User: The binder covers a surface of the DUF190 domain-containing protein from Caulobacteraceae made up of beta strands, a helix and the loops beside them. It is a 72-residue minibinder.

Target sequence: MVAPGSAVLLRIYTDEDALHGAEALAAVIVKRAREAQLAGATVLRGSLGYGHSTRLHTHRPFRLDDNMPVVIEIVDDDAPLRAFVDTLGEFHDIGLITFEKVEVVRYGNQTS

Starting binder sequence: MNLLELAEQFKMIPVFKIEEEDKMIDYYFKGYNKKGEPVEFSLVAPKGKESNPEVLRLARRVLERVARRVAQ

Predicted structure:
Amino acid sequence: MVAPGSAVLLRIYTDEDALHGAEALAAVIVKRAREAQLAGATVLRGSLGYGHSTRLHTHRPFRLDDNMPVVIEIVDDDAPLRAFVDTLGEFHDIGLITFEKVEVVRYGNQTS
Amino acid sequence: MNLLELAEQFKMIPVFKIEEEDKMIDYYFKGYNKKGEPVEFSLVAPKGKESNPEVLRLARRVLERVARRVAQ
Repeated sequence: MVAPGSAVLLRIYTDEDALHGAEALAAVIVKRAREAQLAGATVLRGSLGYGHSTRLHTHRPFRLDDNMPVVIEIVDDDAPLRAFVDTLGEFHDIGLITFEKVEVVRYGNQTS
Repeated sequence: MNLLELAEQFKMIPVFKIEEEDKMIDYYFKGYNKKGEPVEFSLVAPKGKESNPEVLRLARRVLERVARRVAQ
């Protein structure tokens, strides 16, 4: 569990069509994240959404955003995330991975 | 163009680089915003994809967002 305070946001960008064997690569990565006991993982499908806050998809005035990947987001401590990324070196279909320090207010093991 | 050259266009020079055979290449950056607070991030890509146009496009979006954080 990741306590409130500083944490790292890991983003793994994959091609929407990337596979590992018969499975979607994003699904394989999420399964491995669960096996590595990372706090949690979310898969986001790209659309036209980005820093402008509104979706635009009429014609292509935004040459920079006309291809949106599948993004896997995981928040945990830095060391576990970097160890996890080390296990992904065999996946040549991963495009970009980023680590970014973030502030965590409250998440994870909430027993309402 | 490659990831390092792109980051340099945003005036971001990595503190260190980690490169392992047949794995990822990792550039670590640390800067400070206007309030003196640290802004830390890494750009990581598979070896051989540092100049891939899609990777560079994604990395540019990340660098633009980080630059806005540094400017705060």

How are its variants compared?

Expert: Every effect described here rests on a computed assessment of a modelled interface, so neither structures nor outcomes are measured. Each trial makes substitutions in the binder and is compared with the parent sequence, the best design up to that point.

User: What do S42A and V62I do together?

Expert: The pair scores below the parent sequence. On the binder's third strand, S42 hydrogen-bonds to target R82 and pairs its backbone with target F99, while V62, on the second helix, rests against target T98. The variant cannot be placed reliably, and the two effects cannot be separated here.

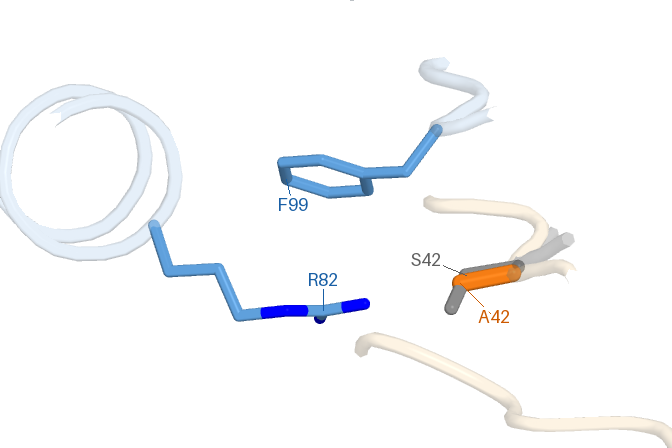
S42A laid onto the parent's pose near target R82 and F99, with the old side chain gray, the new one orange and target residues blue. Each close-up shows one of several predicted models, with close polar atoms joined by dashes; only those that persist from model to model count as bonds in the text.

User: And M24F?

Expert: It is predicted to bind better and becomes the parent sequence. On the second strand, methionine only grazes target L88 and I97, whereas phenylalanine lies against both, plus V85 and G89. The broad, rigid ring probably fills this hydrophobic patch more fully. Binder K23 also gains a hydrogen bond to the backbone of target D86.

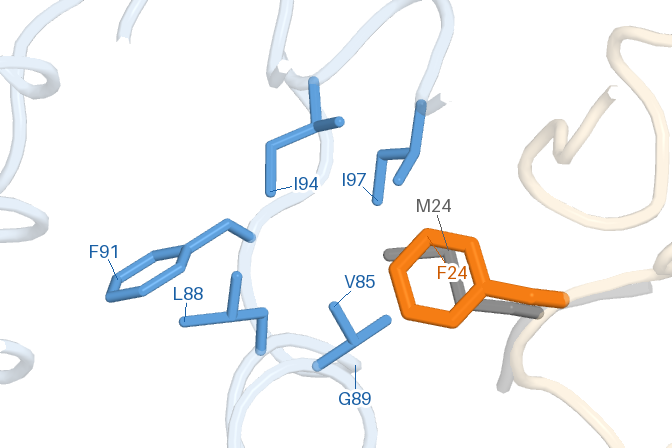
M24F among target V85, L88, G89 and I97.

User: What about R57K?

Expert: It scores about level with the parent sequence and is not kept. This second-helix arginine only brushes target N67 and P69, and lysine keeps the charge without a lasting contact, so there seems little to lose.

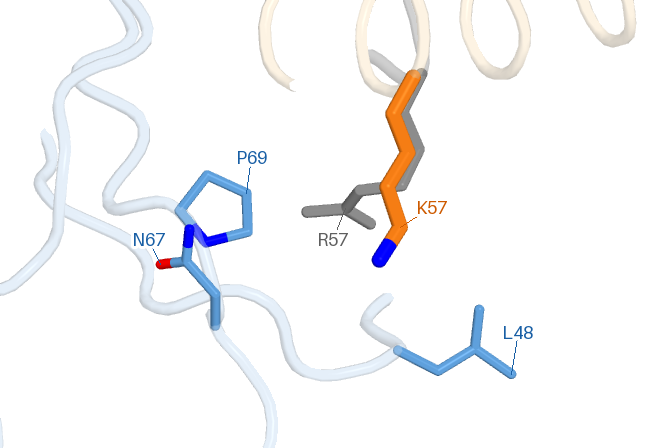
R57K near target L48, N67 and P69.

User: How does F41P fare?

Expert: It is predicted to bind far worse. F41, on the third strand, lies against target E100, and the variant has no dependable placement. Proline removes both the aromatic ring and a backbone NH, and may distort the strand that pairs with the target.

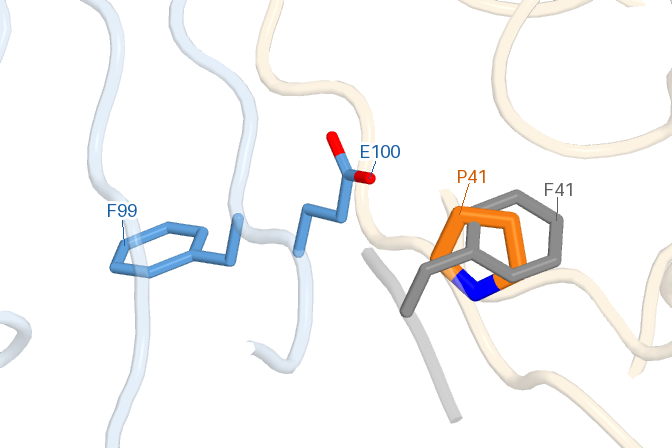
F41P beside target F99 and E100.

User: What happens next door, with E40Y?

Expert: This trial scores far below the parent sequence. E40 meets target K101 through a salt bridge, packing and a backbone hydrogen bond. With tyrosine the binding arrangement is uncertain, plausibly because a bulky, neutral ring cannot replace the charge pairing.

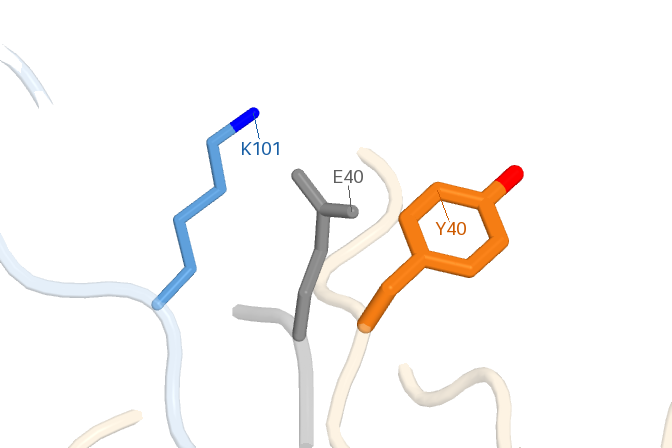
E40Y laid onto the parent's pose beside target K101.

User: And F41Y with K49F?

Expert: Predicted binding is far worse. Tyrosine adds a hydroxyl to the ring beside target E100, while phenylalanine replaces a loop lysine that hydrogen-bonds to the backbone of target H92 and I94. No reliable complex emerges, and either substitution could be responsible.

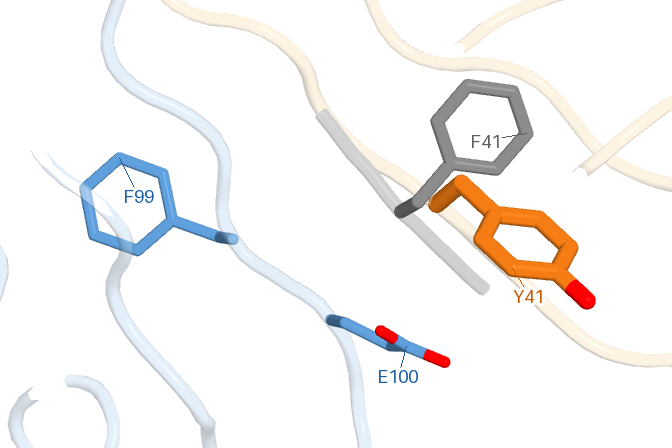
F41Y next to target F99 and E100.

User: What about D26L with F41V?

Expert: They score far below the parent sequence. Leucine cannot form the salt bridge that D26, on the second strand, makes with target R82, and valine offers target E100 less surface. The variant's placement is unresolved, so these are only possible causes.

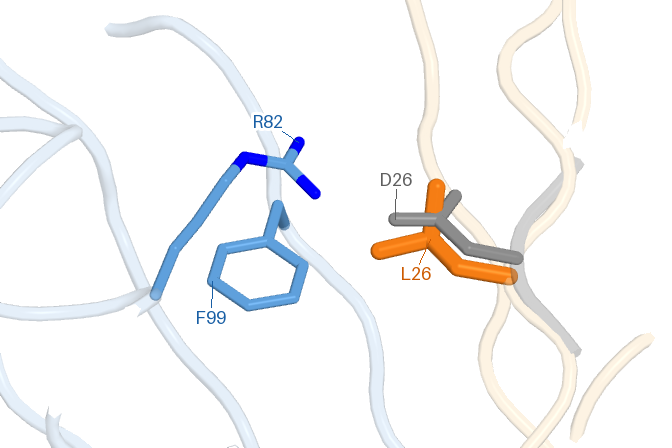
D26L overlaid on the parent's pose near target R82 and F99.

User: What does S42A do alone?

Expert: It is predicted to bind worse. Alanine keeps the backbone pairing and packing with target F99 but loses the hydrogen bond to target R82. That points to the serine hydroxyl as the useful part.

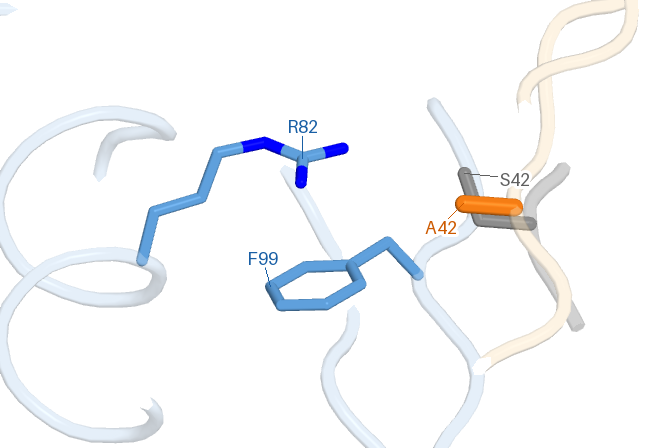
S42A beside target R82 and F99.

User: How about E21K with R65M?

Expert: The pair scores above the parent sequence, and both are carried forward. Loop residue E21 has no stable partner, but lysine forms a salt bridge with target D86, and binder E20 no longer sits close to that like charge. On the second helix, methionine gives up R65's salt bridge to target E100 but avoids its likely repulsion from target R11.

Elsewhere, binder Y28 gains a hydrogen bond and packing with target R82, and binder L43 meets target L96. Binder K23 loses its hydrogen bond, as does the E40 backbone. Neither substitution can take sole credit.

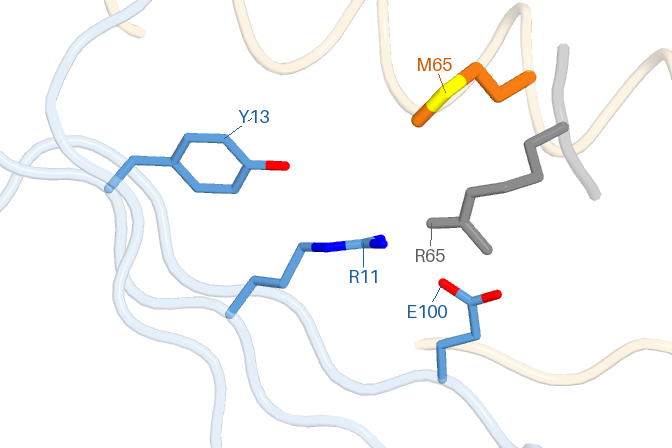
R65M near target R11, Y13 and E100.

User: And R61H?

Expert: Predicted binding hardly changes, so the parent sequence stays. R61, on the second helix, leans on target M68, while histidine holds no regular contact. That touch appears dispensable.

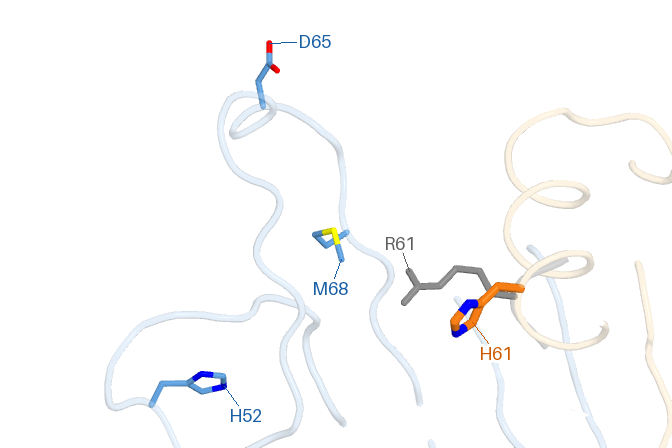
R61H near target H52, D65 and M68.

User: What does the charge reversal E54K do?

Expert: It roughly ties with the parent sequence and is set aside. This second-helix glutamate has no settled partner, and lysine only skims target D15, apparently too loosely for the opposite charges to matter.

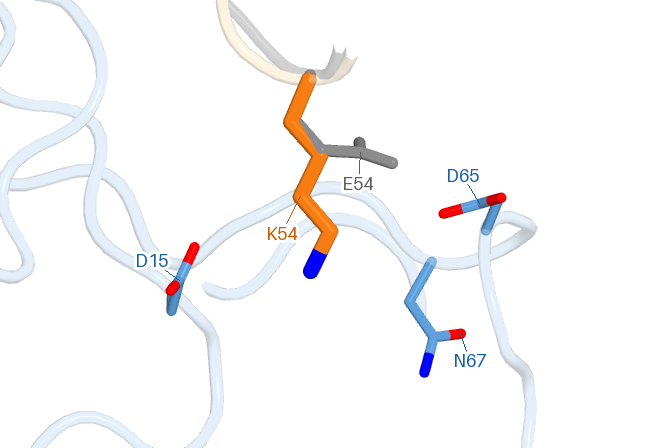
E54K near target D15, D65 and N67.

User: What about K23N with Y28F?

Expert: The result is about even, and neither is kept. Asparagine sits against target G89 as the loop lysine does. On the second strand, phenylalanine keeps the packing with target R82 but loses the hydrogen bond, suggesting that this hydroxyl matters less than that of binder S42.

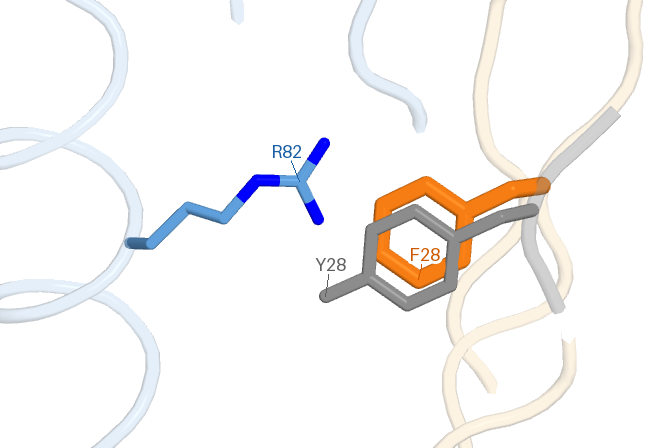
Y28F beside target R82.

User: And M65R with V66Q?

Expert: This variant is predicted to bind better and becomes the parent sequence. The restored arginine regains its salt bridge with target E100, despite the nearby positive charge of target R11. Glutamine lightly touches E100, where valine has no stable contact, and binder L43 loses its packing with target T98. The salt bridge is a plausible contributor, but this trial does not isolate it.

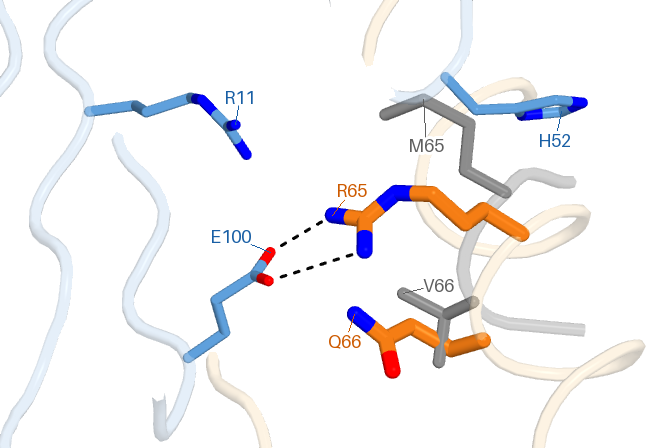
M65R and V66Q near target R11, H52 and E100.

User: How do R61I and R65H compare?

Expert: They score about the same as the parent sequence, which stays. Position 61 loses a faint contact with target H52, and position 65 loses both the bridge to target E100 and the closeness to target R11. Attraction and repulsion may partly offset each other, though the paired substitution clouds that reading.

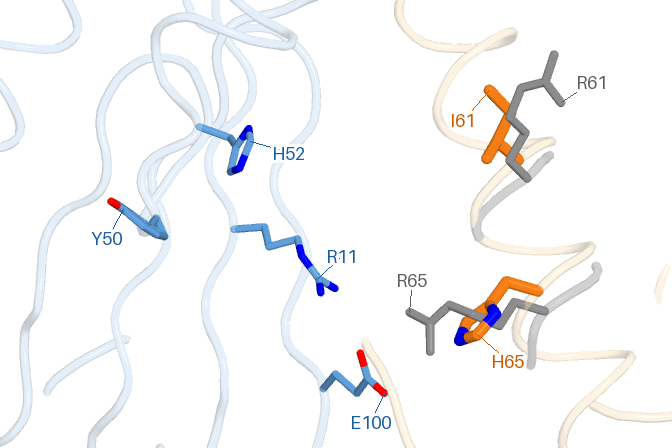
R65H and R61I near target R11, Y50, H52 and E100.

User: What follows from K23Q with L43R?

Expert: The variant falls far below the parent sequence. K23 rests on target G89, and L43, on the third strand, on target L96. A charged arginine probably suits that hydrophobic contact poorly, but there is no trustworthy model of the complex, and K23Q may contribute.

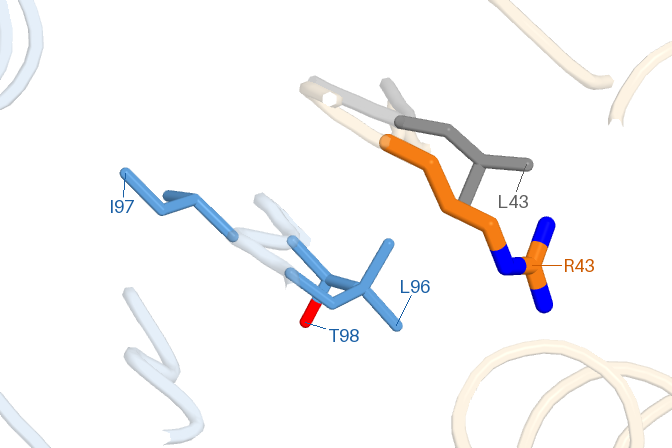
L43R beside target L96, I97 and T98.

User: And F24Y with S42A?

Expert: Together they are predicted to bind worse. Tyrosine hydrogen-bonds to the backbone of target L88 and still meets G89 and I97, but no longer packs against V85 or L88. Alanine again loses the bond to target R82. Binder L43 and A59 come off target L96, while binder Q66 gains a hydrogen bond to target E100. Since S42A alone already scores lower, tyrosine's own effect is unclear.

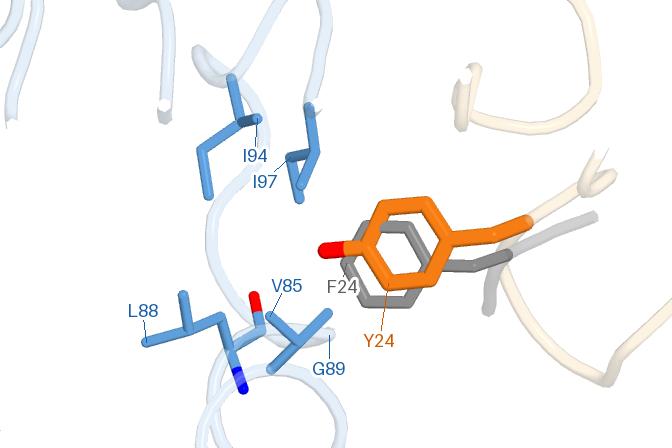
F24Y among target V85, L88, G89 and I97.

User: What about A45K with E54D?

Expert: This trial scores below the parent sequence. Third-strand A45 grazes target G95, lysine grazes G95 and L96, and neither acid at position 54 engages the target. These direct contacts explain little. However, binder L43, L58 and A59 all lose their packing with target L96, which may outweigh L43's new contact with target T98 and Q66's hydrogen bond to target E100.

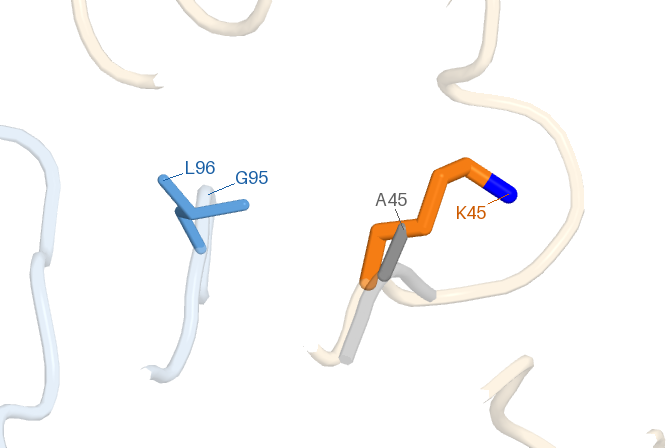
A45K beside target G95 and L96.

User: And Q66A alone?

Expert: Predicted binding is essentially unchanged, and glutamine stays. Alanine drops only a glancing contact with target E100, so the glutamine side chain itself seems to add little.

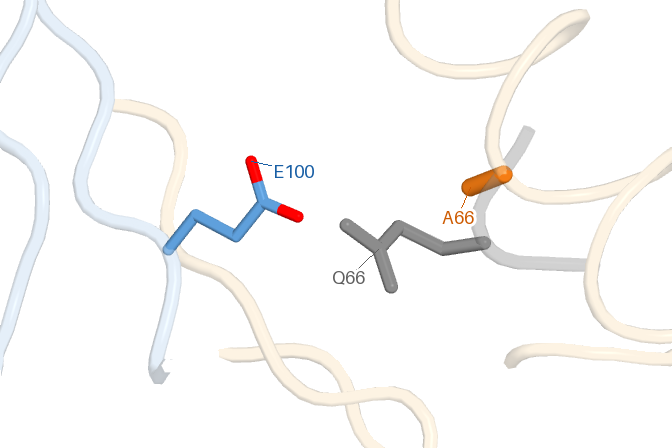
Q66A near target E100.

User: How do K21H and K23L fare?

Expert: They are predicted to bind far worse. Histidine, usually uncharged, loses K21's salt bridge and packing with target D86, while leucine keeps the contact with target G89. Binder S42 also stops packing against target F99, and binder L43 picks up target T98. The lost bridge is a likely cause, though neither substitution is tested alone.

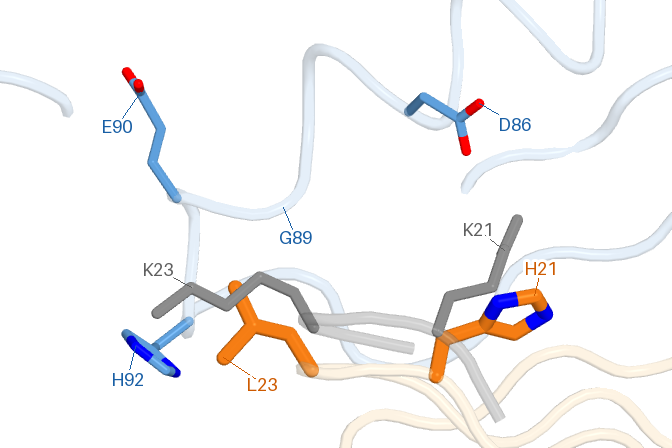
K23L and K21H near target D86, G89, E90 and H92.

User: Which design comes out on top?

Expert: The one carrying E21K, M24F and V66Q, with position 65 back at arginine. It scores far above the start, and its interface is predicted with confidence.

Final binder sequence: MNLLELAEQFKMIPVFKIEEKDKFIDYYFKGYNKKGEPVEFSLVAPKGKESNPEVLRLARRVLERQARRVAQ

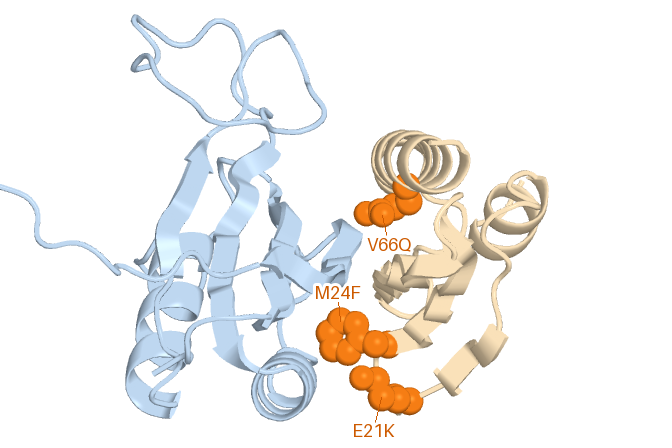
The whole final complex, with the target pale blue, the binder pale orange and side chains that differ from the start as orange spheres.

User: What does this target want from a binder?

Expert: The predictions favor a binder strand that pairs with target I97 and F99 through the backbones of V44 and S42. Along it, they favor glutamate at 40 for target K101, phenylalanine at 41 against target E100, and a serine hydroxyl at 42 for target R82. Binder position 24 does well with a large hydrophobic ring against target V85, L88, G89 and I97.

Paired substitutions give less direct support for a positive charge at binder 21 facing target D86, an acid at 26 facing target R82, a hydrogen-bond donor at 49 for the backbone of target H92 and I94, and nonpolar side chains at 43, 58 and 59 around target L96. Evidence for arginine at 65 is mixed, while 54, 57, 61 and 66 appear more tolerant.

The changes to avoid, by these predictions, are proline in the pairing strand, a neutral ring at 40, loss of the hydroxyl at 42 and, probably, a charge at 43 or anything else that loosens the packing around target L96.